The target was an HTH arsR-type domain-containing protein, with this sequence: MLTSVDTDLIRVLADPLRLRIVTLLAKETLCTTHLVEETGARQTNLSNHLKVLREAGVVETEPCGRFTYYKLRADVIASLAGQFAELAESARSAADKKRSCP

The starting binder was a nanobody, numbered sequentially along its chain: QVQLVESGGGMVQPGGSLRLSCAASGFTVRYAAMSWVRRAPGKGPEWVSTIAAYSSSTSYAESVEGRFTISRDNAKNTLYLQMNSLKPEDTALYYCAKVIFGFGGRVEYYWGQGTQVTVSS

Folding the sequences together gives this model.
């Protein structure tokens, strides 16, 4: 296996609310008000989670008038998915490989 | 071990065409973002084109859009760059790269050794 999976990204995405936000942003670019409507979460809680996602590089921001919109970084998600896919492929290729007992 | 081997460069007249190839080993091209980057004489590296992981979504530098096409053949684990309507300004060493977008905006590159393209009369 040539590349380890990005543990920091996994930790960021493991939070149920952050994963829900990511799923919503995969469908369209949204502002915090839209995310409140979709999730029912408090605005201050969403703002904190959006800050974590932005700092992790998972989402980016776009201005739209006086509002800030959030957009999912597809390339970051795809890189993580590729790391998992390579892990799975390695396991398939190693199906008949077993280290001798000590 | 990631290995990228570029080929297909050469000399061509202005207006001509070339197709570059990048044979990949040690990873699956379908699962990675792949880019072409070029270095012209006396200049730093210039991004040319990227094809997204898991998709046919592509992007191009303004200087090559409409003339160059990035593609991959997942069965051959190979990346291509079709270069049409070549100009002397396209003369450069062309590199294939595997690109990983990570935590905190970190970007990692794995490079080939490059293939030379020379466009002159």
């Amino acid at each position: 296996m040539l590349t380890s999976v990005d543990t920091d990204l996994i930790r960021v995405l493991a939070d149920p609310l952050r994963l829900r936000i990511v799923t919503l942003l995969a469908k369209e670019t949204l502002c915090t008000t839209h995310l409140v409507e979709e999730t029912g979460a408090r605005q201050t809680n969403l703002s904190n989670h959006l800050k974590v996602l932005r700092e992790a590089g998972v989402v980016e921001t776009e201005p739209c008038g006086r509002f800030t919109y959030y957009k999912l970084r597809a390339d970051v998600i795809a890189s993580l998915a590729g790391q998992f896919a390579e892990l799975a492929e390695s396991a398939r290729s190693a199906a008949d490989k077993k280290r001798s007992c000590p | 071990q990631v290995q990228l081997v570029e080929s297909g460069g050469g000399m061509v007249q202005p207006g001509g065409s070339l197709r570059l190839s990048c044979a990949a080993s040690g990873f699956t091209v379908r699962y990675a973002a792949m880019s072409w980057v070029r270095r012209a004489p006396g200049k730093g590296p210039e991004w040319v084109s990227t094809i997204a992981a898991y998709s046919s979504s592509t992007s191009y530098a303004e200087s090559v859009e409409g003339r160059f096409t990035i593609s991959r053949d997942n069965a051959k684990n190979t990346l291509y760059l079709q270069m049409n309507s070549l100009k002397p300004e396209d003369t450069a060493l062309y590199y294939c790269a595997k690109v990983i977008f990570g935590f905190g905006g970190r970007v990692e590159y794995y490079w080939g050794q490059g293939t030379q393209v020379t466009v002159s009369s």

All structures and outcomes here came from computation, and none was measured in an experiment.

In the first trial, Y31H+F101H left the nanobody a far weaker predicted binder. Its Y31, in CDR1, had rested against A85 and E86 on a target helix. Its F101, in CDR3, had covered target D75 and V76 and made a backbone hydrogen bond to S79. The variant could not be placed reliably on the target. Smaller, more polar histidines may have covered these surfaces poorly, though neither mutation could be blamed alone. The starting sequence remained the working design.

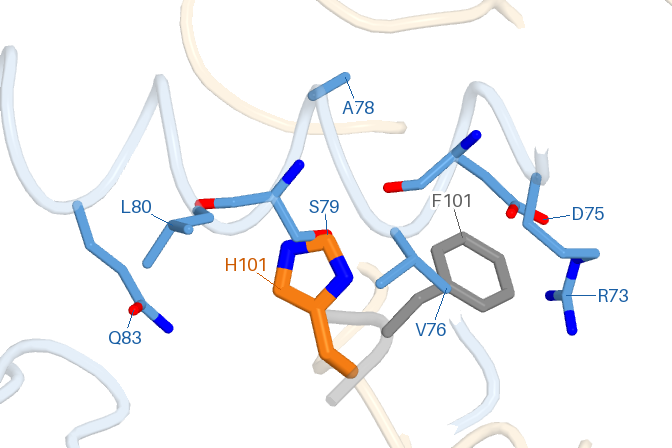
F101H is overlaid on the earlier pose, with the old side chain in gray, the new one in orange, and target residues including D75, V76 and S79 in blue. In every panel, a dashed line is a polar contact in that particular model; a bond that most other predictions lack is treated as absent in the text.

The computed interface for T28N+R106N was far worse than that of the working design. Binder T28, in CDR1, had hydrogen-bonded through its backbone to target E86, while R106, in CDR3, had no lasting contact. No dependable binding mode emerged. The old contacts did not explain so large a loss, since asparagine could in principle make the same backbone bond.

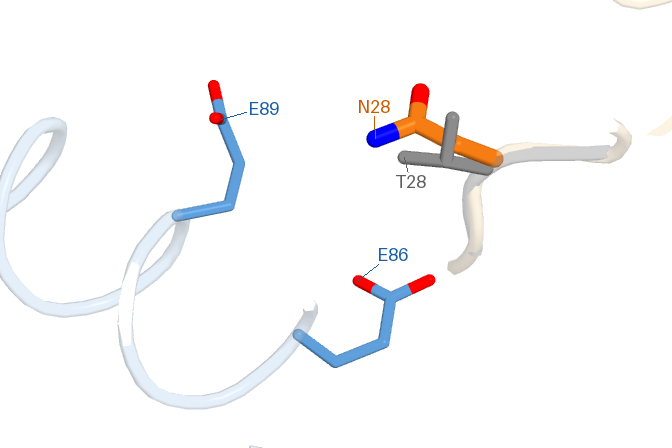
T28N is superimposed on the earlier pose beside target E86 and E89.

Introducing V99T+F103W into CDR3 was predicted to lower binding sharply. Binder V99 had only grazed target S79, but F103 had nestled against target D8, L9, V12 and A56, with its backbone hydrogen-bonded to D6. The variant's position was uncertain. Tryptophan may have been too bulky for that largely nonpolar patch, although V99T could also have disturbed the loop.

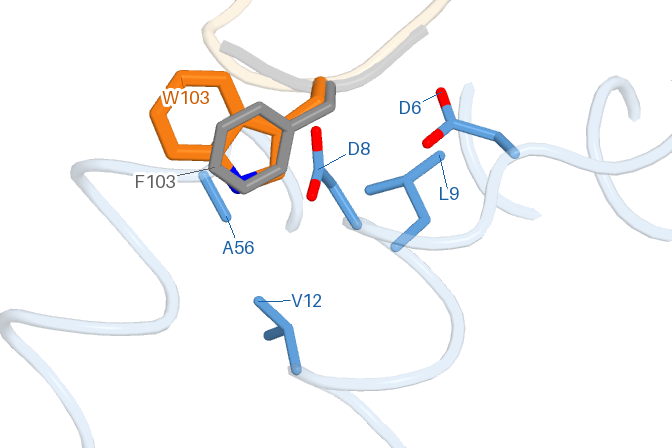
F103W is shown with target D6, D8, L9, V12 and A56.

T28K+F103H made the nanobody a much weaker binder in the prediction. Neither the backbone bond from binder T28 to target E86 nor the contacts of F103 had a clear counterpart, because no convincing complex formed. Histidine was plausibly too polar for target L9 and V12, but its effect could not be separated from that of the lysine.

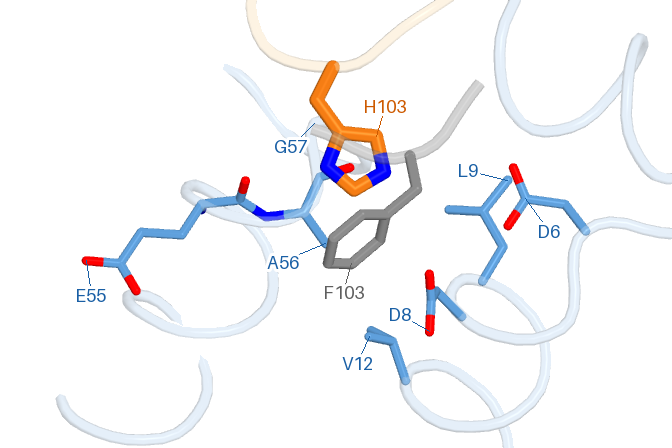
F103H is overlaid on the earlier pose near target D8, L9, V12 and A56.

For Y54W+I100W, the modelled interface was about as good as that of the working design. In CDR2, Y54 had lain against target A81 and G82 and hydrogen-bonded to the backbone of A81. W54 bonded to the backbone of A78 instead and spread over A78, A81, G82 and A85. In CDR3, I100 had brushed target S79 and Q83, and W100 added only a faint touch on D6. Meanwhile, binder F103 lost its contact with target V12. Gains and losses may have cancelled, and the pair was not kept.

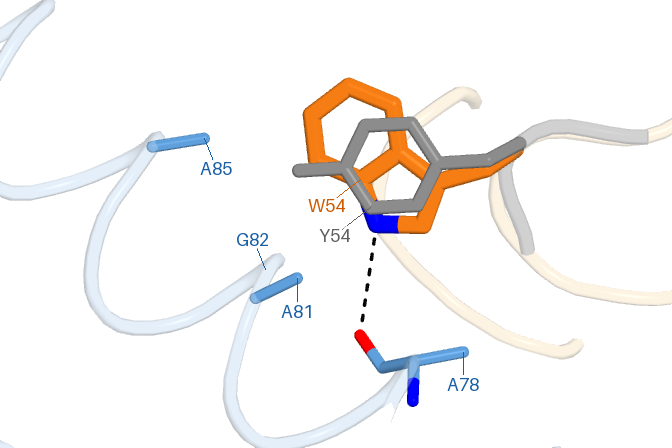
Y54W appears beside target A78, A81, G82 and A85.

Introducing F101Y was expected to leave binding essentially intact. Like the phenylalanine, binder Y101 sat against target D75 and V76 and kept the backbone bond to S79. The shared ring apparently did the work, with the hydroxyl neither helping nor hindering. The working design retained F101.

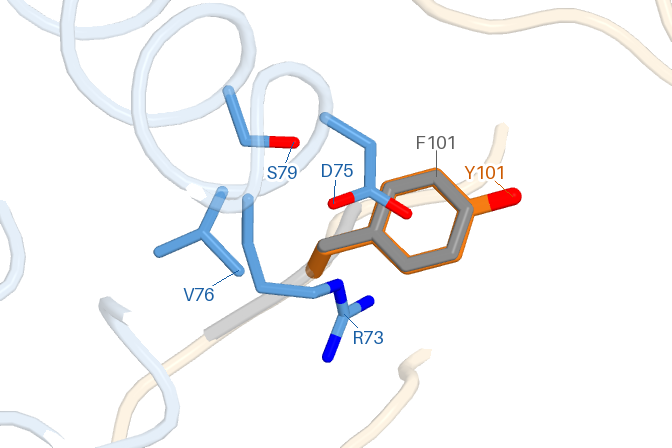
F101Y is shown with target R73, D75, V76 and S79.

Y54L+F103L gave a far weaker predicted binder. The nanobody gave up one ring that had met target A81 and G82 and another that had met the patch around L9 and V12, and it found no reliable placement. Leucine is also hydrophobic, so the result suggested that size or shape mattered at one or both positions.

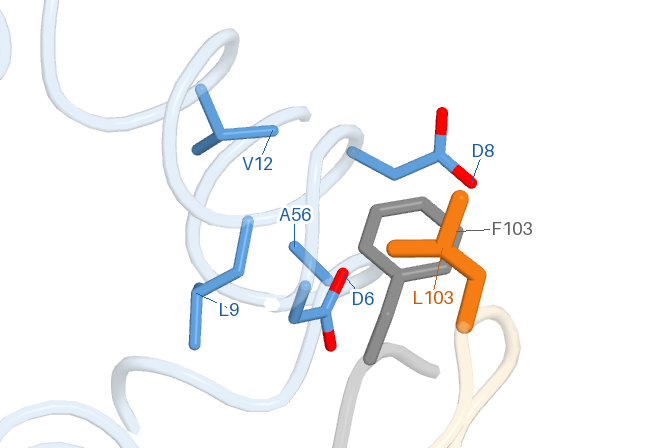
F103L is drawn with target D6, D8, L9, V12 and A56.

The interface computed for F27K+Y54T roughly equalled that of the working design. In CDR1, F27 had just reached target E86, whereas K27 lay near the like charge of target R92. Binder T54 lost the tyrosine's packing and hydrogen bond and only skimmed target A78. Binder T28 and Y31 both let go of target E86, but Y31 gained contacts with A81 and G82, where Y54 had been. That substitution of one ring for another may have offset the losses. Neither mutation was carried forward.

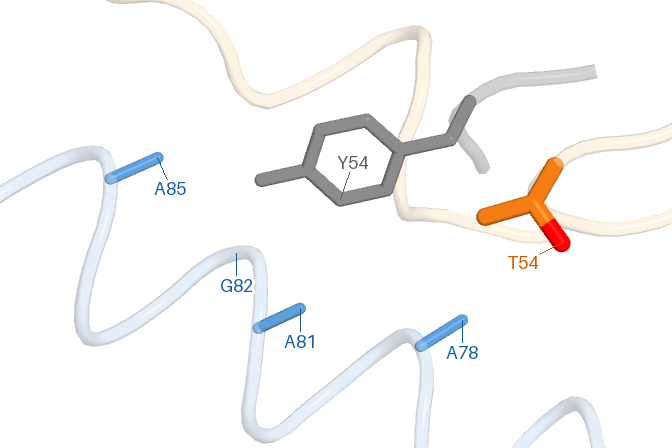
Y54T is shown near target A78, A81, G82 and A85.

Introducing F101Y+F103L was predicted to reduce binding greatly. The two binder phenylalanines had covered target D75 and V76 and the patch around L9, and no trustworthy arrangement replaced those contacts. Since F101Y alone had been tolerated, F103L was the likelier cause, perhaps because a branched side chain could not fill the space of a flat ring.

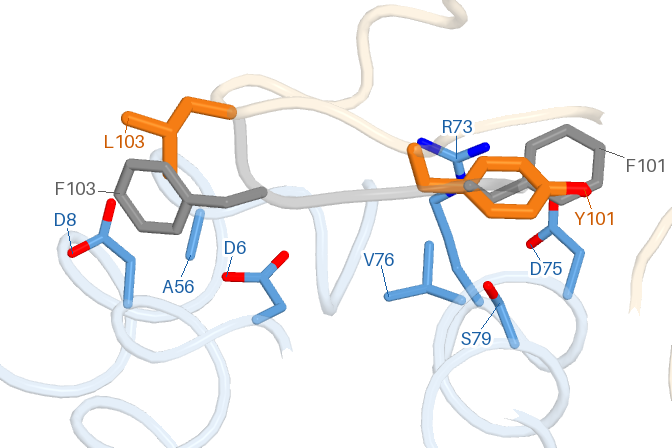
F101Y+F103L is shown with target residues including D8, A56, D75 and V76.

G26H+Y54W left the nanobody a stronger predicted binder. Position 26, in CDR1, made no persistent target contact as either glycine or histidine. Binder W54 again exchanged the hydrogen bond to the backbone of target A81 for one to A78, and extended its packing to A78 and A85. The broader coverage may have helped, but Y54W had brought no net gain alongside I100W, so either that partner had masked a benefit or H26 contributed indirectly. Both mutations entered the working design.

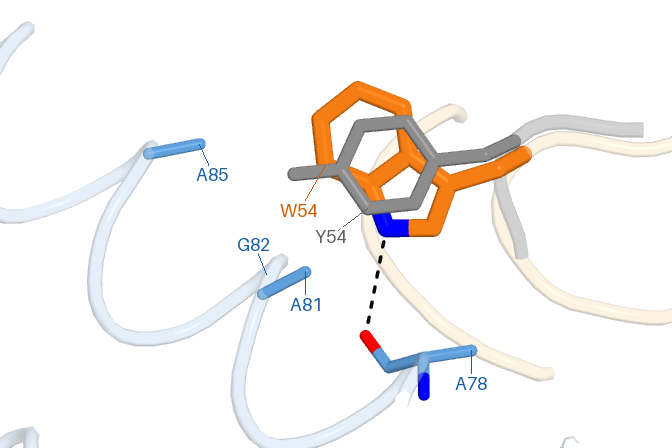
Y54W is drawn against target A78, A81, G82 and A85.

With W54F, the computed interface was better than that of the new working design. Binder F54 touched target A81 and G82, giving up the tryptophan's hydrogen bond and its reach to A78 and A85. This single mutation showed that the bond was dispensable, although the contacts alone did not explain the gain. A compact, nonpolar ring may have suited the flat helix surface formed by alanine and glycine. F54 was kept along with H26.

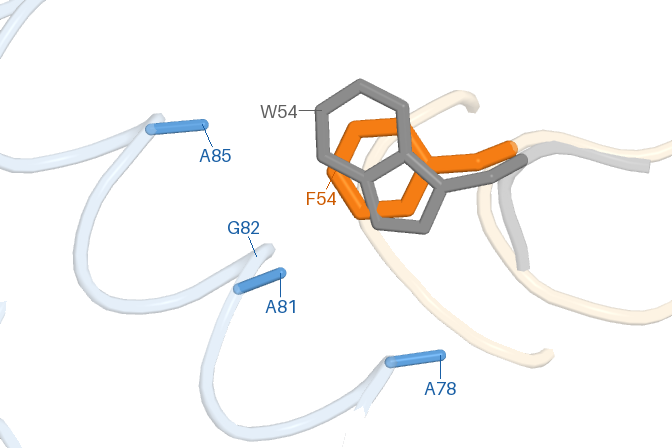
W54F is shown beside target A78, A81, G82 and A85.

Introducing Y31M+F101L lowered predicted binding steeply. In the working design, binder Y31 now lay against target A85, E86 and E89 and hydrogen-bonded to E89, while F101 still covered D75 and V76. The variant had no well-defined position on the target. Both replacements were hydrophobic but not aromatic, suggesting that at least one of these sites needed a ring.

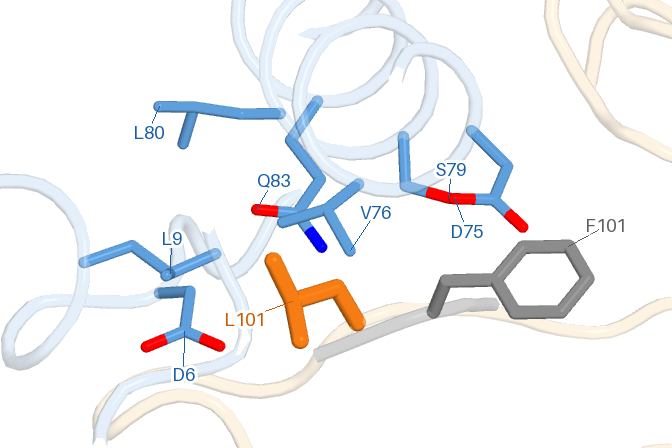
F101L is overlaid on the earlier pose among target residues including D75, V76 and S79.

The modelled interface for F101Y+F103L, now tried with H26 and F54 present, was far worse than that of the working design. The binder's phenylalanines had held the same contacts around target V76 and L9, and again the variant could not be positioned with confidence. The gains elsewhere evidently did not make up for the likely cost of losing the ring at 103.

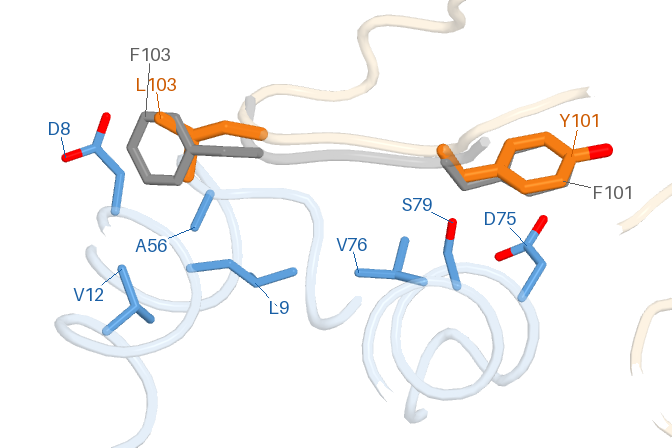
F101Y+F103L appears with target residues including L9, V12, D75 and V76.

F101M+G102A made the nanobody a much weaker predicted binder. Binder G102, between the two CDR3 phenylalanines, had lightly touched target D6, L9 and A56. No reliable complex was obtained. Flexible methionine may have been a poor substitute for the ring on target D75 and V76, or alanine may have altered the loop, and the trial could not distinguish these possibilities.

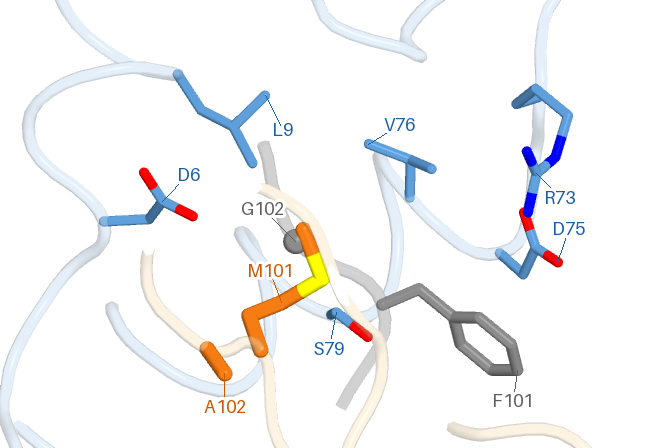
F101M+G102A is superimposed on the earlier pose near target D6, L9, D75 and V76.

Introducing G102D alone was predicted to weaken binding severely. The glycine's light contacts gave way to an unresolved binding mode. A reasonable inference was that the new carboxylate was repelled by target D6 and was costly to bury beside the nonpolar L9 and A56. The working design stayed unchanged.

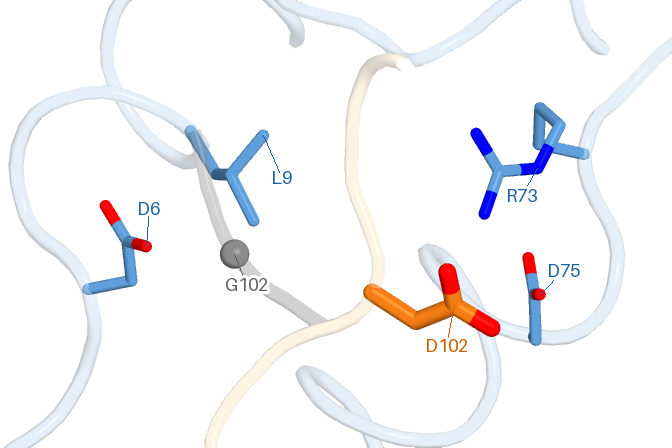
G102D is overlaid on the earlier pose with target D6, L9, R73 and D75.

Y31F+G102L left the nanobody a stronger binder by prediction. Binder F31 stayed against target A85 and E86 but lost the packing and hydrogen bond with E89. Binder L102 settled against target D6, which glycine had scarcely reached. Position 102 could therefore hold a larger side chain, pointing to charge rather than size as the trouble with aspartate. The added packing may have helped, though neither mutation was tested alone. Both were kept.

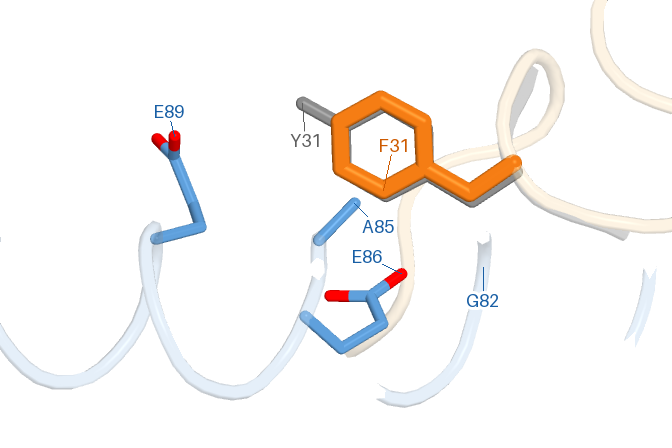
Y31F is shown beside target G82, A85, E86 and E89.

The best design of the series thus carried G26H+Y31F+Y54F+G102L and ranked far above the start, with a confidently predicted interface. Its sequence was: QVQLVESGGGMVQPGGSLRLSCAASHFTVRFAAMSWVRRAPGKGPEWVSTIAAFSSSTSYAESVEGRFTISRDNAKNTLYLQMNSLKPEDTALYYCAKVIFLFGGRVEYYWGQGTQVTVSS

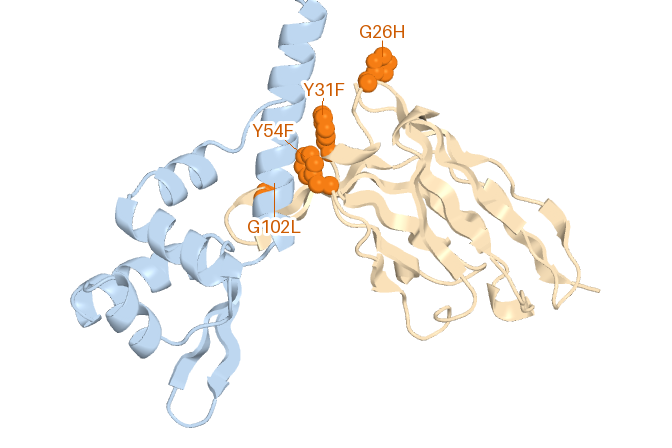
The final complex is shown with the target in pale blue, the binder in pale orange, and the side chains that differ from the start as orange spheres.

Against this target, the predictions favored compact aromatic rings laid on helical surfaces. In CDR3, they favored phenylalanine at 103 against target D8, L9, V12 and A56, and phenylalanine or tyrosine at 101 against D75 and V76, with an uncharged residue such as leucine between them beside target D6. They preferred phenylalanine to tryptophan at binder position 54, over target A81 and G82, and accepted phenylalanine or tyrosine at 31, over A85 and E86. The hydrogen bonds that remained came from the binder's backbone, linking its T28, F101, F103 and G104 to target E86, S79, D6 and A56, respectively.

The predictions most directly disfavored aspartate at binder position 102. They also went against every variant that replaced F103 or put histidine or a nonaromatic side chain at 31 or 101, although those warnings all rested on paired mutations.